Mutants of a minibinder against a bacterial NifU domain protein

The target was the NIF system FeS cluster assembly NifU C-terminal domain-containing protein, from bacteria.

Target sequence: MITNKKIINKVEAALDEIRPYLRTDGGDISLIEITDDYTVKVKLMGACETCHVSMMTLKNGVEVAVKNAVPKVKKVVEIGSLN

Starting binder sequence: HLFAFVLRIFALILKGYSRREKRRIMRRAYRRARRQQRRTGRPEVEVEFTDKRGNSFAFMFPSLRAFRRLMREFLRRQ

Folding the sequences together gives this model.
Amino acid sequence: MITNKKIINKVEAALDEIRPYLRTDGGDISLIEITDDYTVKVKLMGACETCHVSMMTLKNGVEVAVKNAVPKVKKVVEIGSLN
Amino acid sequence: HLFAFVLRIFALILKGYSRREKRRIMRRAYRRARRQQRRTGRPEVEVEFTDKRGNSFAFMFPSLRAFRRLMREFLRRQ
Repeated sequence: MITNKKIINKVEAALDEIRPYLRTDGGDISLIEITDDYTVKVKLMGACETCHVSMMTLKNGVEVAVKNAVPKVKKVVEIGSLN
Repeated sequence: HLFAFVLRIFALILKGYSRREKRRIMRRAYRRARRQQRRTGRPEVEVEFTDKRGNSFAFMFPSLRAFRRLMREFLRRQ
């Protein structure tokens, strides 16, 4: 797990740029962790996770934003609403 | 607004392309989506883009019309 604050802050800033778009539709996103091989794990939250846009489109859009901010990131995976 | 979200995402993917290149890329994507819709008969269309680094990203739209609206607004802002 990456604990470098500079990398974490860059990823958080990228997520923060897209959060307003998610919150307008009742959604949100959380950073869960960044793995040592630069996989970014996120959790999508709220009502729009299944309603307005496919999960593929939403997850891939997040990946674009994160890779733009931190090119070292290899992929973004969504943890989902697990029970 | 998820419409605005995807507009921002397309701007990031196509960063570094000229306005003419962006128009060409988006029109080609639209033609491919139209062919896909005709072939499958389903309203949903999948669109794929490749950024300058070679990363490919796929997006699902509920209809060809929804993608066309987004494409037109994206190009207008260029």

All structures and outcomes here were computed by a structure prediction model rather than measured, and real binding may differ.

The first mutant swapped I to L at position 9, in the binder's first helix, where I9 rested against the target's G61 and V64. It was predicted to impair binding severely, and the starting design remained the incumbent, the best design so far. The model could not place the mutant on the target with confidence. Leucine is as large as isoleucine but branches farther from the backbone, so the trouble probably lay in its shape.

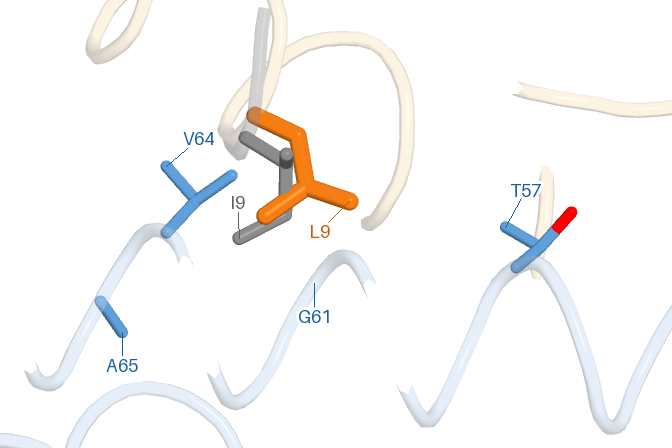
I to L at position 9, with the old side chain in gray, the new one in orange, and target residues T57, G61, V64 and A65 in blue. Dashes in these pictures mark polar contacts in a single prediction; a bond that most other predictions lack is treated as absent in the text.

The same isoleucine, facing the target's G61 and V64, was next changed from I to R at position 9. This mutant came out far behind in the prediction, with no reliable bound arrangement. Arginine is long and charged, and it may have found neither room nor a compensating charge against this stretch of target helix.

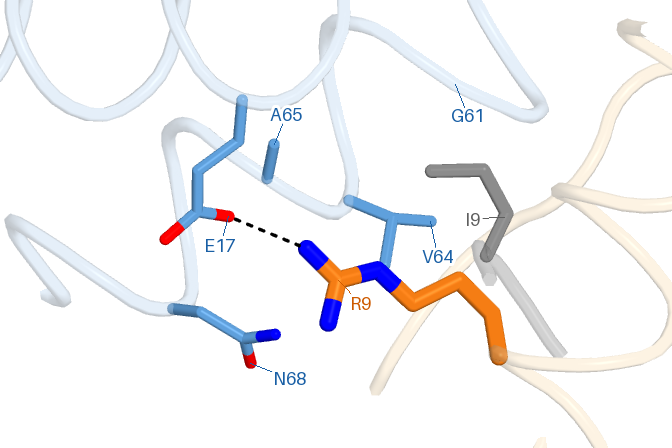
I to R at position 9, with target residues E17, G61, V64, A65 and N68.

At the binder's N-terminus, H1 only grazed the target's Y21, T24 and D25. Swapping H to S at position 1 gave a better predicted binder, which became the incumbent. S1 made the same faint contacts, so these did not explain the gain. Serine often stabilizes the start of a helix, and it may have done so here.

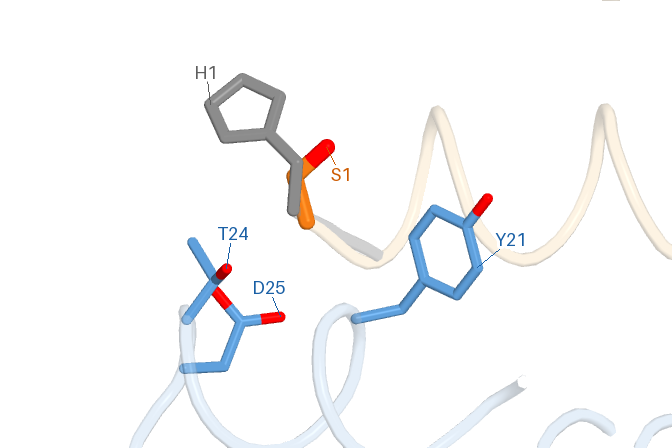
H to S at position 1, with target residues Y21, T24 and D25.

With S1 carried forward, the next swap was F to I at position 5. The ring of F5 reached from the first helix to lie among the target's I18, Y21, L58 and G61. The calculation strongly disfavored the change and gave no trustworthy complex. Isoleucine is also hydrophobic, but its shorter, branched side chain probably could not fill a site suited to a flat ring.

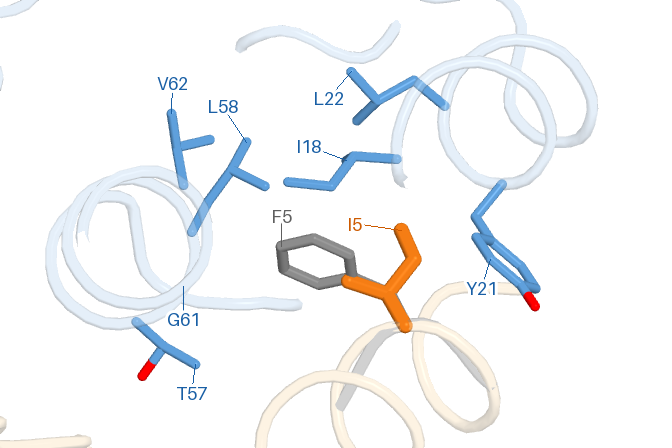
F to I at position 5, among target residues including I18, Y21, L58 and G61.

Another mutant changed F to Y at position 5, adding a hydroxyl to the ring that touched the target's I18, Y21, L58 and G61. Predicted binding was about the same, and the incumbent stayed. Y5 kept those contacts and hydrogen bonded to the backbone of the target's L58 and V62, while the binder's L2 gained contact with the target's C51. The ring appeared to be what mattered, and the new hydrogen bonds may only have repaid the cost of taking a hydroxyl out of water.

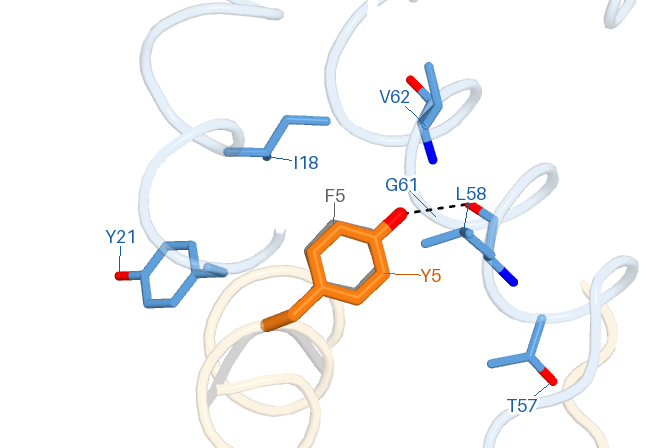
F to Y at position 5, among target residues including I18, Y21, L58 and V62.

Farther along the first helix, I13 leaned on the target's V64. With a swap of I to A at position 13, the binder was less likely to bind, by the model. A13 still reached V64, but the neighboring binder residue L12 lost its contact with that valine. The larger side chain therefore seemed to support a hydrophobic cluster around V64 that a methyl group could not maintain.

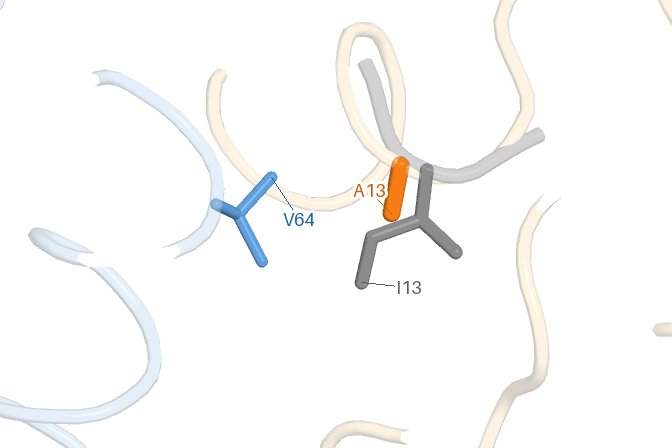
I to A at position 13, with target residue V64.

In the binder's second strand, F to L at position 59 replaced a ring that lay against the target's T57 and N60. The mutant came out level with the incumbent in the prediction and was not kept. L59 still met T57 but no longer N60, which suggested that a smaller hydrophobic side chain was enough here.

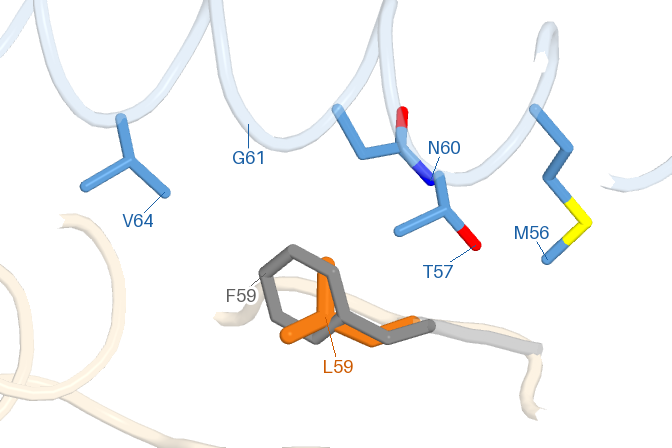
F to L at position 59, with target residues M56, T57, N60, G61 and V64.

The swap of L to S at position 12 altered a first-helix residue that covered the target's V64 and A65. The result was a far poorer predicted binder. S12 gave up those contacts and formed a hydrogen bond to the target's N68. A hydrogen bond that competes with water is often worth little, and this one apparently could not replace the burial of nonpolar surface.

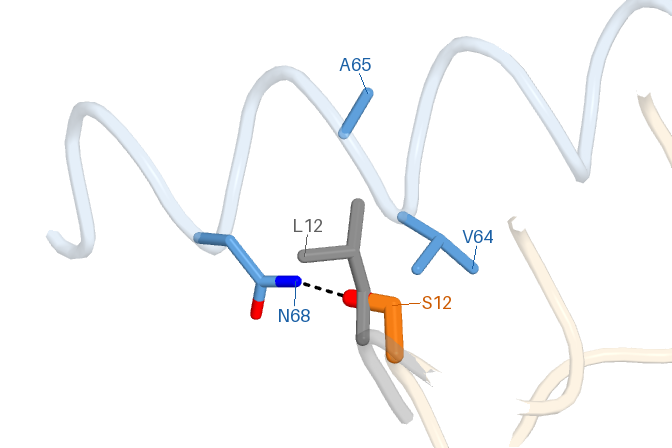
L to S at position 12, with target residues V64, A65 and N68.

F57, on the binder's second strand, lay across the target's E63, V64 and K67. Changing F to A at position 57 left predicted binding essentially unchanged, and the incumbent kept its phenylalanine. A57 retained only a glancing contact with V64. The contacts did not explain why losing the ring cost so little, a reminder that a residue can touch the target without being essential.

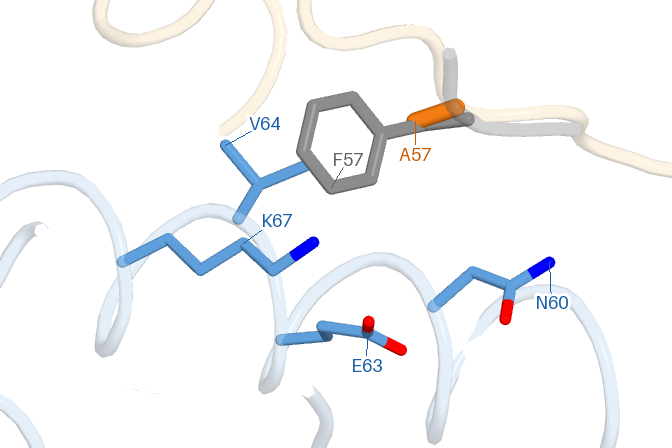
F to A at position 57, with target residues N60, E63, V64 and K67.

Next came M to K at position 71, in the binder's third helix, where the methionine had no consistent contact with the target. The calculation neither favored nor disfavored it, and it was set aside. K71 likewise formed no lasting contact, so its charge was probably too far from the interface to matter.

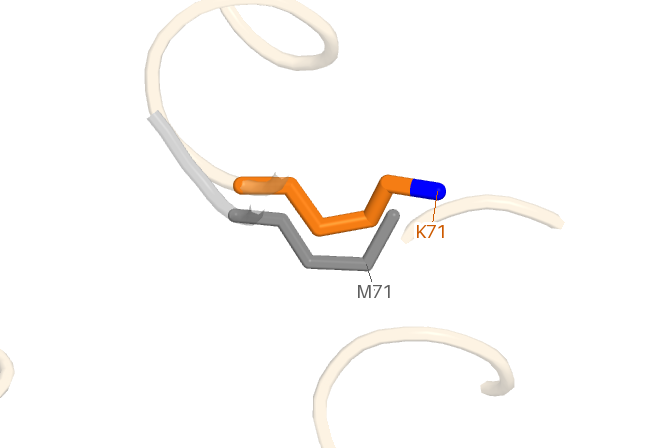
M to K at position 71, with no target residue close enough to be drawn.

The incumbent's S1, which brushed the target's Y21, T24 and D25, was then swapped from S to E at position 1. This was predicted to impair binding, and serine stayed. E1 touched the same residues just as lightly, so the contacts offered no clear cause. One possibility was repulsion between the glutamate and the target's acidic D25, which neither histidine nor serine would have faced.

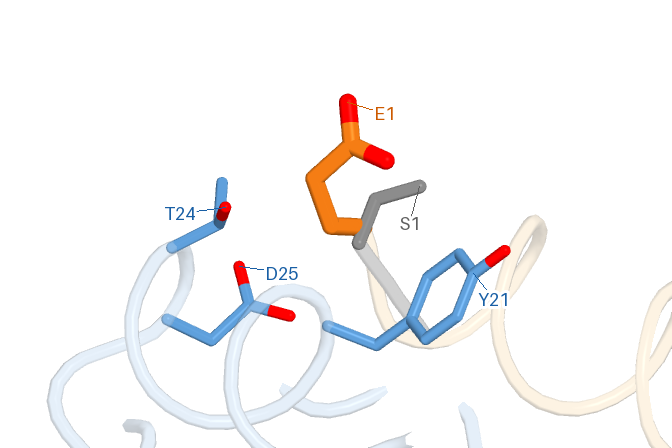
S to E at position 1, with target residues Y21, T24 and D25.

A swap of I to W at position 9 put an indole ring where isoleucine had met the target's G61 and V64. By the model, the mutant was much less likely to bind, and no convincing complex emerged. Glycine has no side chain, so G61 lets a partner helix come very close. Tryptophan was probably too bulky for the space left between the helices.

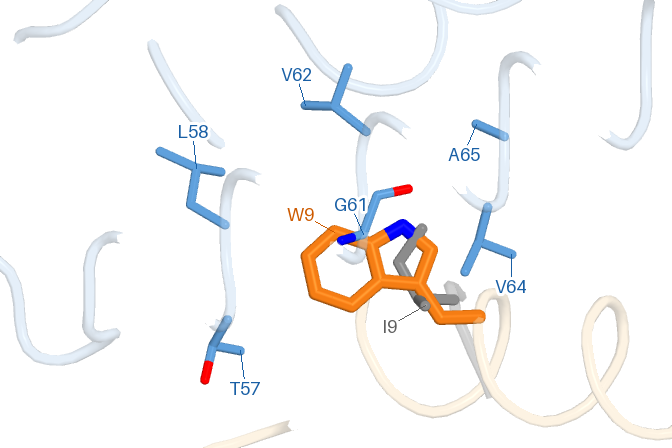
I to W at position 9, among target residues including L58, G61, V64 and A65.

One mutant combined K to S at position 15 with A to Y at position 58. K15, in a binder loop, had skimmed the target's N68, while A58, in the second strand, touched the target's M56 and hydrogen bonded through its backbone to the target's N60. The pair made no appreciable difference to predicted binding, and neither swap was kept. S15 had no persistent contact, and Y58 lost M56 but preserved the bond to N60. A backbone hydrogen bond needs no particular side chain, which may explain the tolerance.

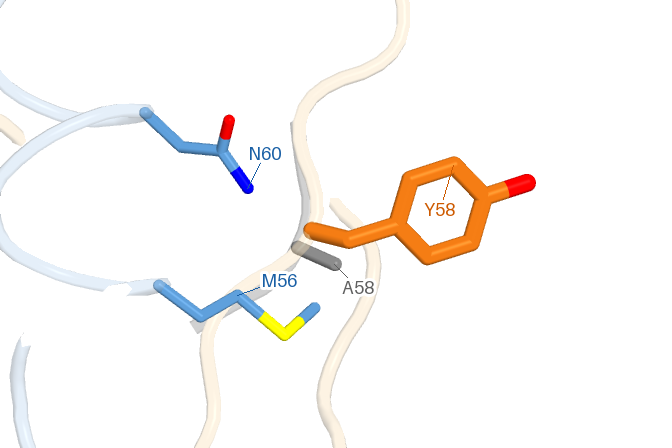
A to Y at position 58, with target residues M56 and N60.

The binder ring lying over the target's E63, V64 and K67 was then changed from F to Y at position 57. The mutant came out ahead in the prediction and became the incumbent, now carrying S1 and Y57. Tyrosine touched the same residues and showed no new hydrogen bond, leaving the reason uncertain. Since alanine had matched phenylalanine, the ring alone seemed to add little. The hydroxyl perhaps suited the charged, water-exposed surroundings of E63 and K67.

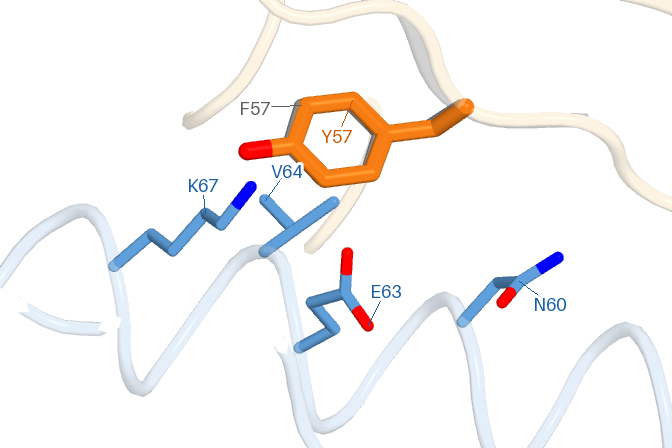
F to Y at position 57, with target residues N60, E63, V64 and K67.

Two first-helix swaps were made together, A to E at position 4 and I to Y at position 9. A4 had sat against the target's Y21, and I9 against its G61 and V64. This combination was heavily disfavored by the calculation, which found no dependable way to seat the binder. Crowding by Y9 would fit the earlier results at that position, but E4 was never tested alone, so the loss could not be assigned to either swap.

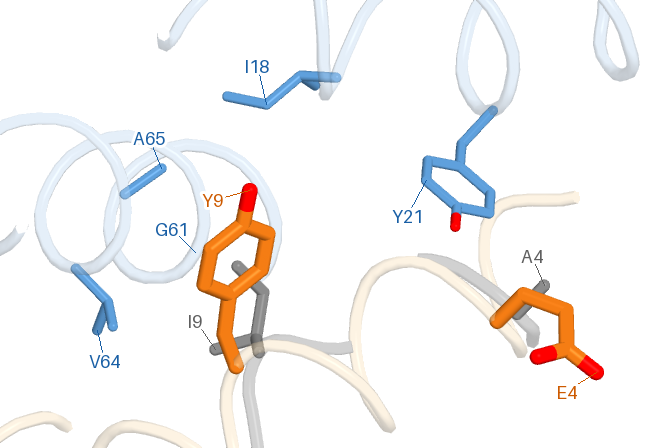
A to E at position 4 and I to Y at position 9, with target residues I18, Y21, G61, V64 and A65.

Near the start of the first helix, L to I at position 2 changed a residue whose backbone hydrogen bonded to the target's D25. The mutant was about as likely to bind as the incumbent, by the model, and was not adopted. I2 kept the bond and also nestled against D25. Elsewhere, the binder's N55 gained a hydrogen bond to the target's K67, while the binder's R53 lost one to the K67 backbone. These shifts may have roughly canceled.

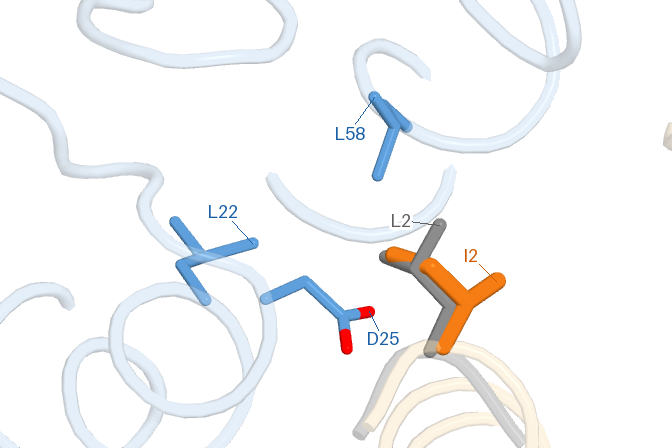
L to I at position 2, with target residues L22, D25 and L58.

The side chain facing the target's G61 and V64 was also swapped from I to S at position 9. Predicted binding held about steady, and I9 stayed in the incumbent. S9 made only slight contact with G61 and V64, and the surrounding interface shifted. The binder's F5 gained contact with the target's V62, L12 traded the target's A65 for N68, and F59 lost the target's N60. The binder's N55 again replaced R53 in bonding to the target's K67. Position 9 thus seemed to depend more on avoiding crowding than on hydrophobic contact, since serine was tolerated where leucine, arginine and tryptophan were not.

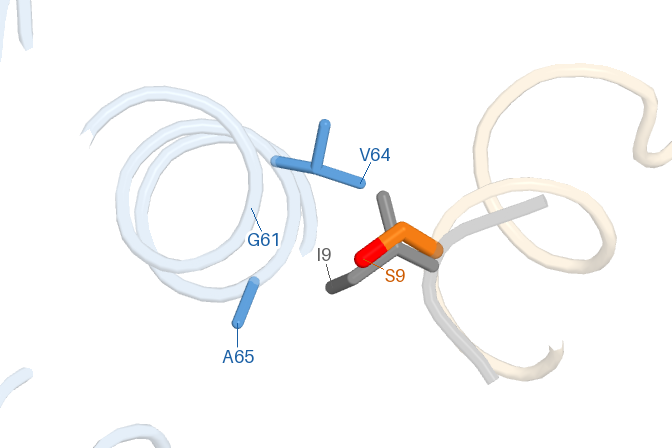
I to S at position 9, with target residues G61, V64 and A65.

Another first-helix mutant paired V to L at position 6 with R to H at position 8. V6 had scarcely reached the target's T57, while R8 formed a salt bridge with the target's E17 and lay against its Y21. Together the swaps were predicted to improve binding, and both passed into the incumbent. L6 made fuller contact with T57, and H8 stayed against Y21 without the salt bridge. The longer leucine may have filled a gap, or the histidine ring may have suited the tyrosine, but neither swap was tested separately.

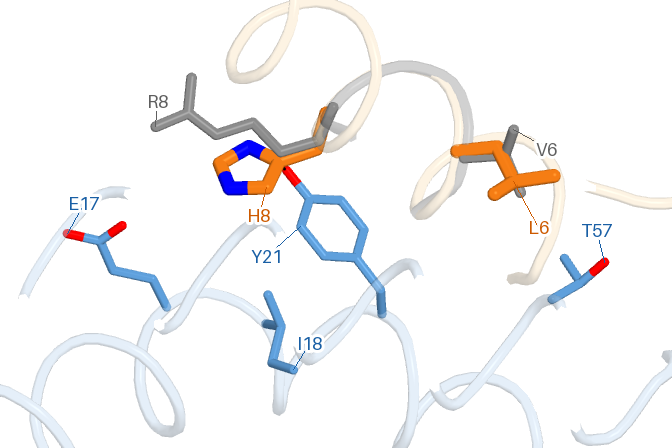
V to L at position 6 and R to H at position 8, with target residues E17, I18, Y21 and T57.

That mutant was the best design overall and a far better predicted binder than the start, with a confidently modelled interface. It carried H to S at position 1, V to L at position 6, R to H at position 8 and F to Y at position 57.

Final binder sequence: SLFAFLLHIFALILKGYSRREKRRIMRRAYRRARRQQRRTGRPEVEVEFTDKRGNSYAFMFPSLRAFRRLMREFLRRQ

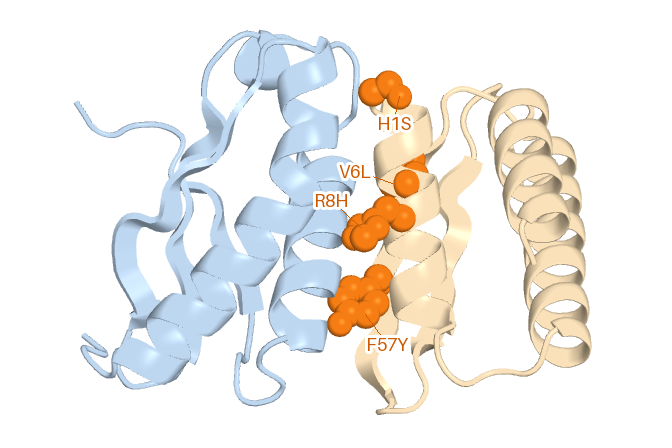
The final complex, with the target in pale blue, the binder in pale orange and the side chains that differ from the start as orange spheres.

Against this target, the predictions favored a closely fitted, mostly hydrophobic face on the binder's first helix. They called for an aromatic ring, F or Y, at position 5 among the target's I18, Y21, L58 and G61, and sizable aliphatic side chains at positions 12 and 13 around the target's V64. Position 9, opposite the target's G61, accepted isoleucine or the small serine. Serine was preferred at position 1, and L6 and H8 were favored as a pair, even without a salt bridge to the target's E17.

The binder's second strand contributed backbone hydrogen bonds from positions 58 and 60 to the target's N60 and T57. Its side chains were more forgiving, though tyrosine was preferred at position 57. The predictions argued against leucine or bulky residues at position 9, losing the ring at position 5, shrinking positions 12 or 13, and placing an acidic residue at position 1.